Mutating a helical minibinder against a GCN5 N-acetyltransferase

A glutamate on one of the target's helices was the landmark of this site, the spot where the binder's second and third helices both touched down. The target was a GCN5 N-acetyltransferase from Alphaproteobacteria, and the binder was an 81-residue miniprotein. All structures and binding outcomes here were predicted by computer, and none was measured.

Target sequence: MIPAPEVQIDYAREARIGVEEYRQVLLESGLSRIRPVNDDARLAAIIEGSNLIVTARRAGILVGFARGVTDSSWVCYLADLAVSPSVQGLGVGRGLMDESYRQLGDGVGVILASVPEAVGFYEKSGMERIPNVFWHHRRF

Starting binder: EIERLAREAARAPDPALAYFINHQPLSRRLMAELRADLAERERAGGGTISDEEKDRVYEEYARRMDEINETFARVFKEARQ

Predicted complex (target, then binder):
Amino acid sequence: MIPAPEVQIDYAREARIGVEEYRQVLLESGLSRIRPVNDDARLAAIIEGSNLIVTARRAGILVGFARGVTDSSWVCYLADLAVSPSVQGLGVGRGLMDESYRQLGDGVGVILASVPEAVGFYEKSGMERIPNVFWHHRRF
Amino acid sequence: EIERLAREAARAPDPALAYFINHQPLSRRLMAELRADLAERERAGGGTISDEEKDRVYEEYARRMDEINETFARVFKEARQ
């Protein structure tokens, strides 16, 4: 017998997620302020254009995700790592990263741009900070 | 209501699970209110709502989400003492 589903956190790779559940986690995590949450078409395009989506679900409810773009052979750009405060302290950020590495395989390198408050998390997980990164800013 | 639900969760036999259980309905209700608020503004505006107005509404609901999260964090910190 499986205990009540709200106890376990399930990690999986999903081909897509719903725009509303994506928006909800963005709002809960505070990432809504740096993502276009008011633009349904753009959020849908972001989800559709991402070929790596790893979810953390509790009782079927999305509580975190890692979203990236990859050639599945050499490199993955990890664009989102978001965790709902309702599951903080349970290792969900690490669980999402570990499942992402498993899904990508050892031959694929992962690169990301961290918000300042998350740098320690990534370094502690073993990622190398590199100085040779350049960003061409969005116009809108 | 936020503080009451946070205090109930902090006293529960499994406080981490209770946090999730009591937090999710507040978050889902807030999302439903946001959706309803945007829909009403769009209807009142003849089927449109400017990007500027959407941004203001989303920021207001982000602040309300912050209040929920901060209340739970504060209450759980107090309970660990």

That glutamate was the target's Glu28. The binder's second helix ran past it, the Pro85–Ser86 loop and a strand surface made of Arg58, Ile61 and Val63. The third helix faced the target's Leu27, Arg33, Val37 and Asn38. Each mutant was compared with the baseline, meaning the best design up to that point.

Y19R, in the second helix, was predicted to be very helpful. The tyrosine had rested against the target's Pro85 and Ser86. Arginine kept the Ser86 contact and hydrogen bonded to Gln88 and the backbone of Pro85, so a long, flexible donor seemed to suit this loop. The binder's Phe20 also gained a backbone hydrogen bond with target Ser86, and its Ala16 met target Leu90. This mutant became the baseline.

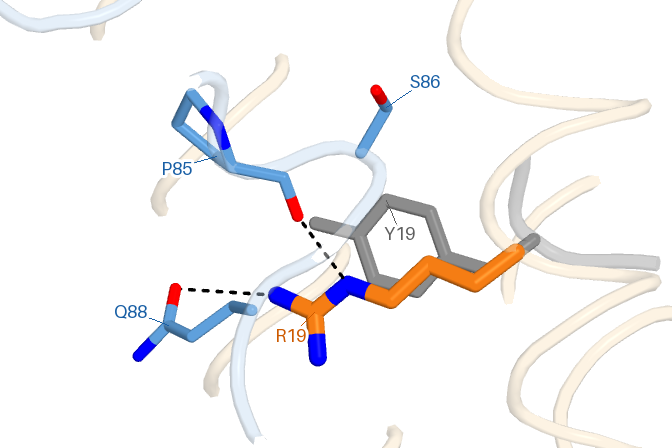
Y19R beside target Pro85, Ser86 and Gln88, with the old side chain in gray, the new one in orange and the target's residues in blue. Throughout, dashed lines are the polar contacts of just the one model drawn; only those that persist from model to model count as bonds in the text.

D55N, in the third helix, came out as harmless. Acid and amide both hydrogen bonded to the target's Asn38, suggesting that the charge was unnecessary. A salt bridge from binder Arg35 to target Glu20 disappeared without evident cost. Like every neutral mutant, this one was not kept.

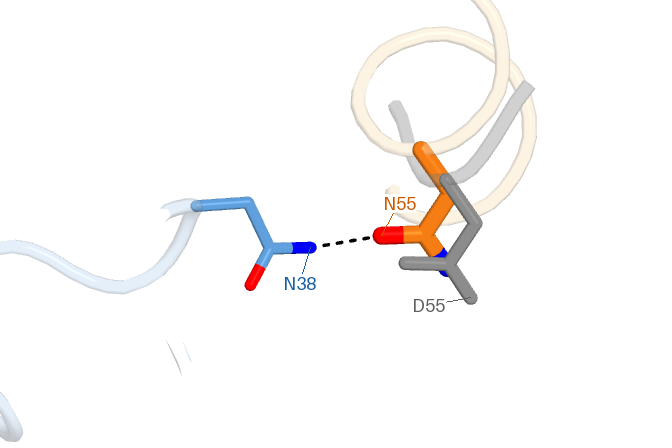
D55N next to target Asn38.

Together, M65R and N69K were predicted to be very harmful. Met65 had lain against the target's Leu27 and Glu28, while Asn69 had touched Pro85 and hydrogen bonded to the Glu28 backbone. The mutant could not be placed reliably on the target, so its contacts were unknown. Putting charges into a closely packed patch may have been costly, but neither mutation could be blamed individually.

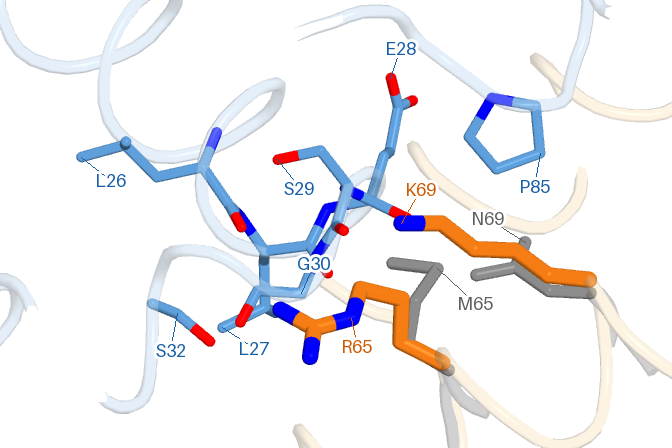
M65R and N69K laid onto the earlier design's pose, near target Leu27, Glu28 and Pro85.

I21F made no real difference to the prediction. Isoleucine, in the second helix, had touched Ala4 near the target's N-terminus, and phenylalanine found no lasting partner. That peripheral contact apparently mattered little.

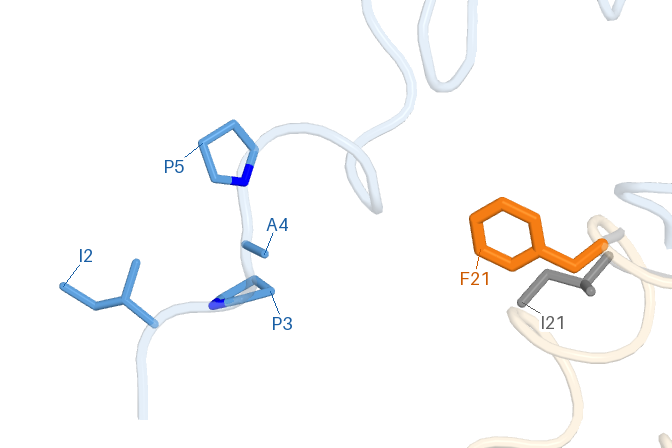
I21F near target Ile2, Pro3, Ala4 and Pro5.

One position earlier, F20L was predicted to do serious harm. The ring had covered the target's Arg58, Ile61 and Val63. Leucine still touched Arg58 and Ser86 and kept the backbone hydrogen bond, but lost both Ile61 and Val63. The binder's Arg19 and Gln24 also lost contacts with target Ser86. Being hydrophobic was evidently not enough, probably because this strand surface needed the reach and breadth of a ring.

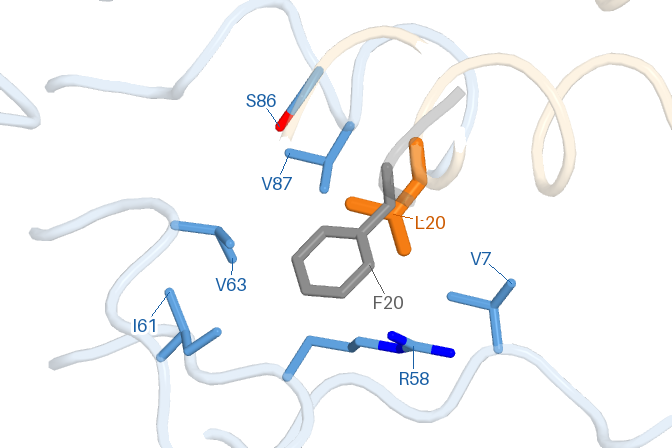
F20L with target Arg58, Ile61, Val63 and Ser86.

The prediction for H23Y, also in the second helix, was that it would help. In the baseline, histidine packed only against the target's Ser86, whereas tyrosine reached Glu28 and Pro85 as well. The larger ring plausibly filled the space between the target's helix and loop, outweighing some contacts lost by binder Gln24. The new baseline carried Y19R and H23Y.

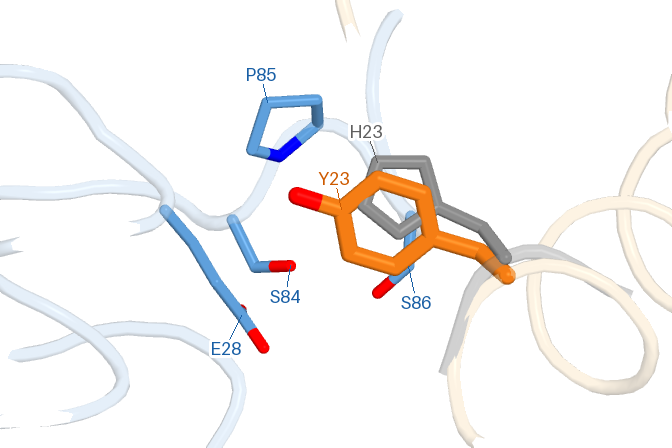
H23Y among target Glu28, Ser84, Pro85 and Ser86.

A62K was predicted to be harmless. This third-helix alanine had only grazed the target's Leu27, Ser32 and Arg33, and lysine settled against Ser32. The salt bridge from binder Asp66 to target Arg33 was lost, while binder Gln24 regained contacts. Either these shifts canceled out or none counted for much.

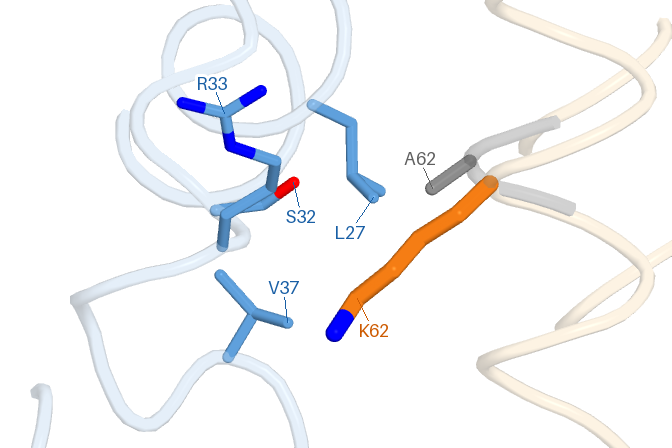
A62K near target Leu27, Ser32, Arg33 and Val37.

With A18R, predicted binding stayed where it was. Neither side chain at this second-helix position made sustained contact with the target, so the added charge had no obvious partner.

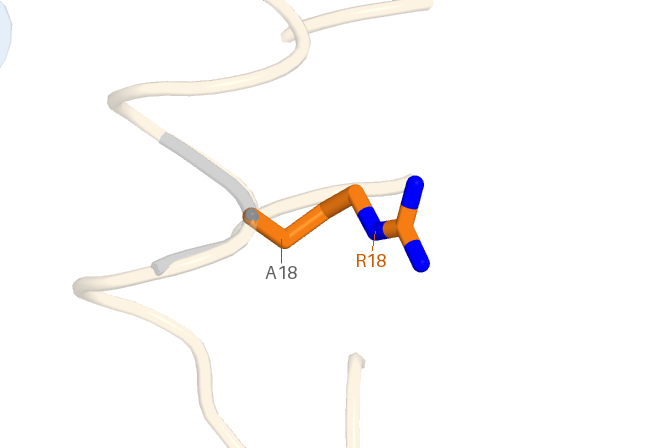
A18R, with no target residue close enough to be drawn.

D55N, tried on the baseline that now had Tyr23, again looked harmless. The hydrogen bond to the target's Asn38 persisted, as expected of an amide that can both donate and accept.

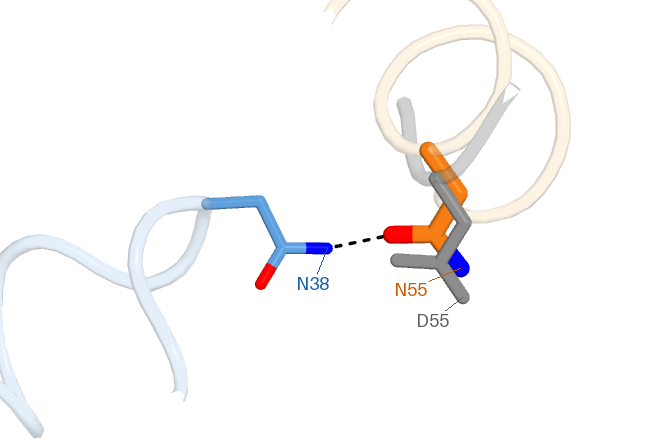
D55N with target Asn38.

Y58W, in the third helix, had a neutral predicted effect. Tyrosine had packed against the target's Arg23, Leu27, Val37 and Asn38, and hydrogen bonded to Arg23 and the Val37 backbone. Tryptophan gave up those bonds but kept the packing and extended it to Ser32. The extra surface may have made up for the missing hydroxyl.

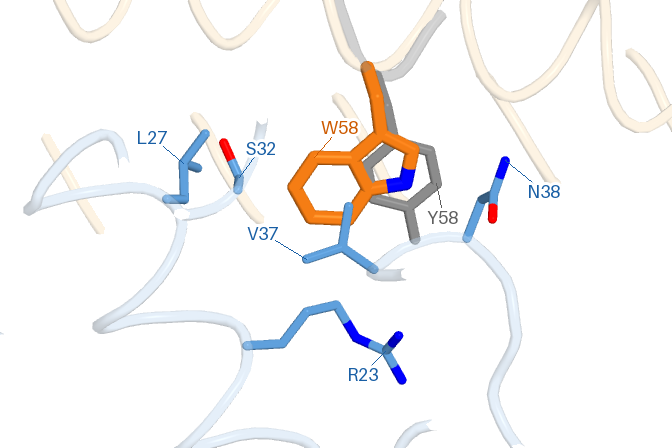
Y58W against target Arg23, Leu27, Ser32, Val37 and Asn38.

R28V was also expected to do no harm. The binder's arginine, in the second helix, had merely brushed the target's Gln24 and Ile61, and valine brushed only Gln24. There was little interaction to lose.

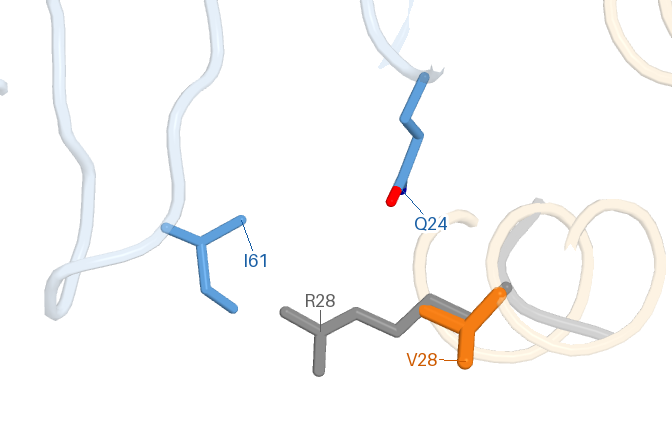
R28V near target Gln24 and Ile61.

The pair Y23H and D66E was predicted to be harmful. Going back to histidine gave up the packing on target Glu28 and Pro85, and glutamate failed to keep Asp66's salt bridge with target Arg33. New hydrogen bonds from binder Gln24 did not rescue the mutant. Undoing the earlier tyrosine gain probably explained at least part of the decline, leaving the effect of D66E unclear.

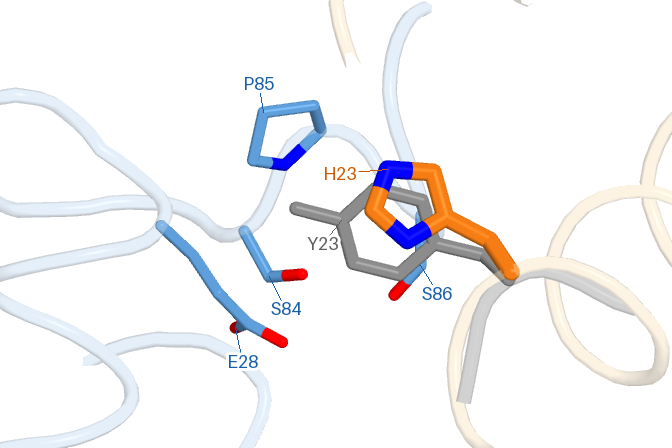
Y23H with target Glu28, Ser84, Pro85 and Ser86.

K54D with D66V, both in the third helix, came out as very harmful. Lysine had packed on the target's Asn38, which the shorter aspartate hardly reached, and valine could not form the salt bridge to Arg33. The binder's Tyr58 also lost its hydrogen bond to the target's Val37 backbone, and its Ala16 left target Leu90. Both ends of the third helix's contact patch may have loosened, though the two mutations could not be separated. The bridge alone seemed an incomplete explanation, since A62K had lost it harmlessly.

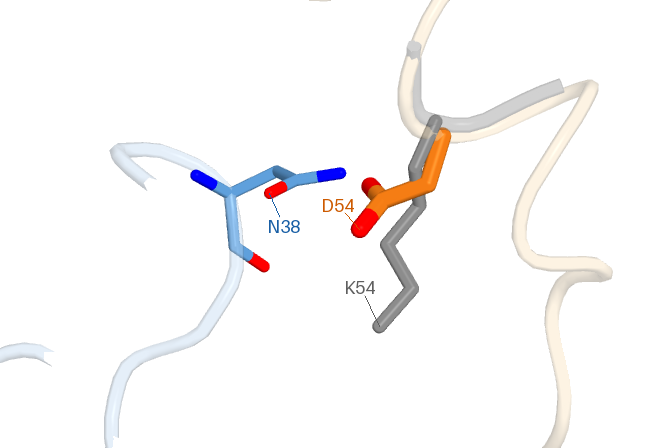
K54D beside target Asn38.

Y23V on its own was predicted to be severely harmful. Valine retained the target's Ser86 but fell short of Glu28 and Pro85. Binder Arg19 also came away from target Ser86, and binder Phe20 from target Ile61. Histidine had made the same limited contact with a milder penalty, so valine's lack of a ring, or its beta branching, which helices disfavor, may have added to the damage.

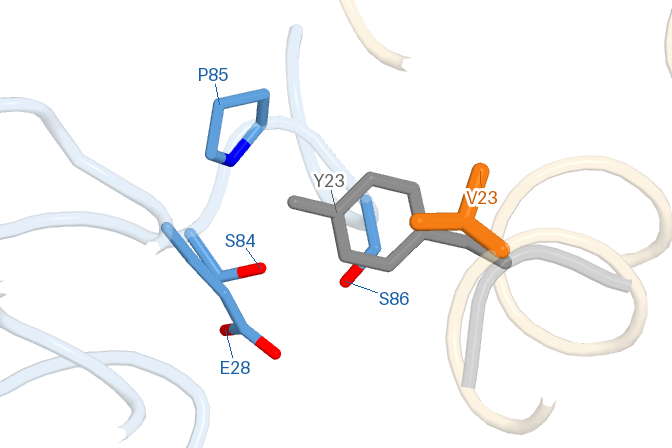
Y23V near target Glu28, Ser84, Pro85 and Ser86.

D14E left the prediction essentially unchanged. This residue sat in the loop before the second helix, and neither acid engaged the target consistently.

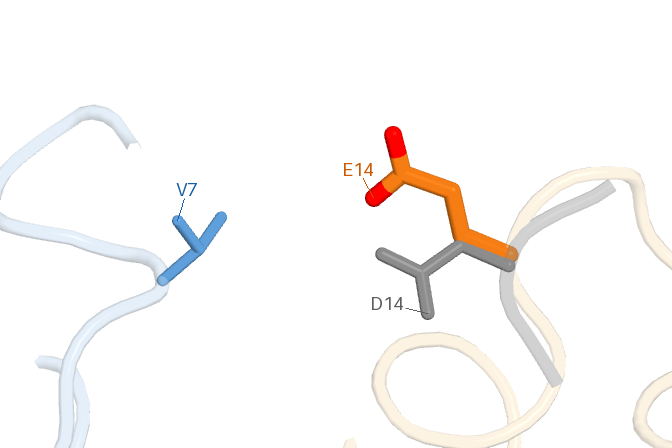
D14E near target Val7.

R63K, in the third helix, was predicted to be harmless too. Both side chains only skimmed the target's Arg33, and the swap preserved the positive charge.

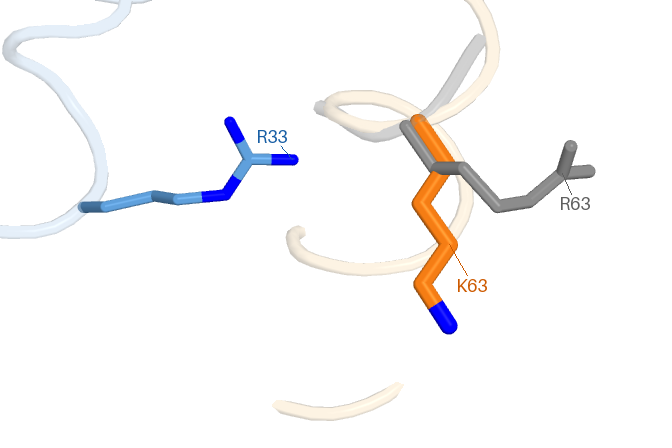
R63K near target Arg33.

Combining Y23I and R63E was predicted to do substantial harm. Isoleucine, like valine, kept the target's Ser86 and lost Glu28 and Pro85. Glutamate at binder position 63 stayed at the fringe of target Arg33, forming no salt bridge despite the opposite charge. The resemblance to Y23V made isoleucine the likelier cause, although R63E was never tested alone.

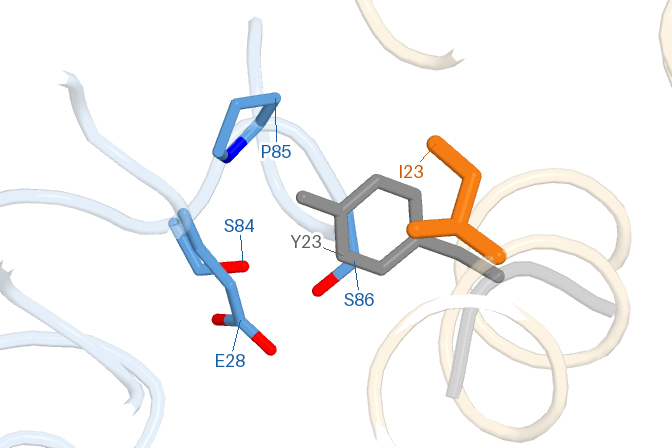
Y23I with target Glu28, Ser84, Pro85 and Ser86.

A18R together with M65F was predicted to be helpful. Arg18 again had no steady partner, and Phe65 packed against the same target residues as methionine had, Leu27 and Glu28. Because A18R alone had been neutral on this baseline, the gain most likely came from M65F. The contacts did not show why, and binder Ser27 and Met31 even lost some packing. A broad, rigid ring may simply have fitted that surface more snugly. Both mutations were carried forward.

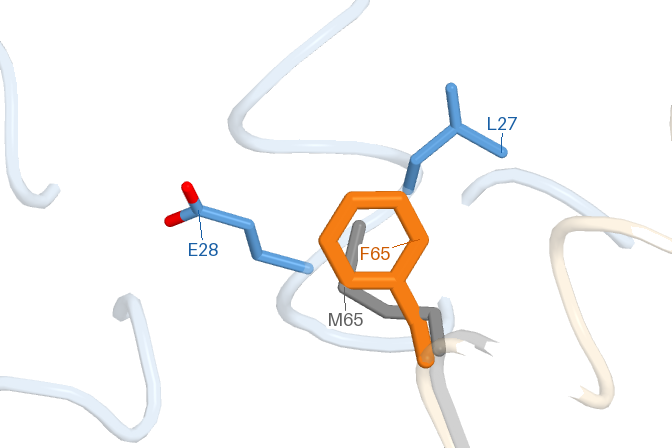
M65F against target Leu27 and Glu28.

The best design overall therefore combined A18R, Y19R, H23Y and M65F. Its modelled interface was confident, and its predicted binding was far better than that of the starting binder.

Final binder: EIERLAREAARAPDPALRRFINYQPLSRRLMAELRADLAERERAGGGTISDEEKDRVYEEYARRFDEINETFARVFKEARQ

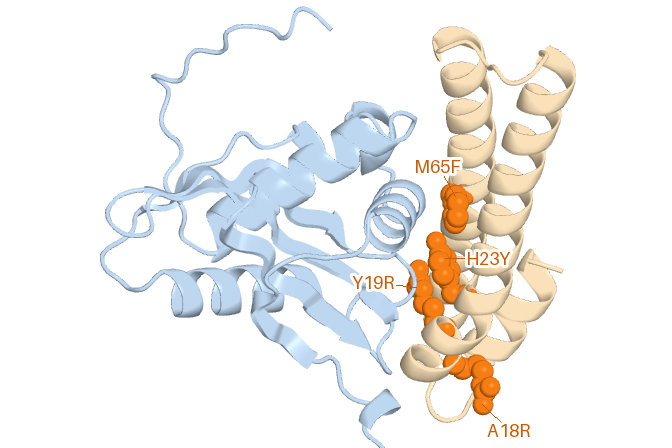
The final complex, with the target in pale blue, the binder in pale orange and the side chains that differ from the start as orange spheres.

For this target, the predictions favored aromatic rings on the packing surfaces and a long hydrogen bond donor at the loop. On the binder's second helix, that meant arginine at 19 for the target's Pro85 backbone and Gln88, phenylalanine at 20 over Arg58, Ile61 and Val63, and tyrosine at 23 spanning Glu28, Pro85 and Ser86. On the third helix, they favored phenylalanine at 65 against the target's Leu27 and Glu28, and accepted either tyrosine or tryptophan at 58 and either aspartate or asparagine at 55.

The changes to avoid, by the same predictions, were shrinking binder position 20 to leucine, putting a beta-branched side chain at 23, and placing positive charges at both 65 and 69. The binder's Lys54, Asp66 and Asn69 looked safest left alone, though each had been changed only as part of a pair. Binder positions 14, 18, 21, 28, 62 and 63 each tolerated a single substitution and offered little predicted gain.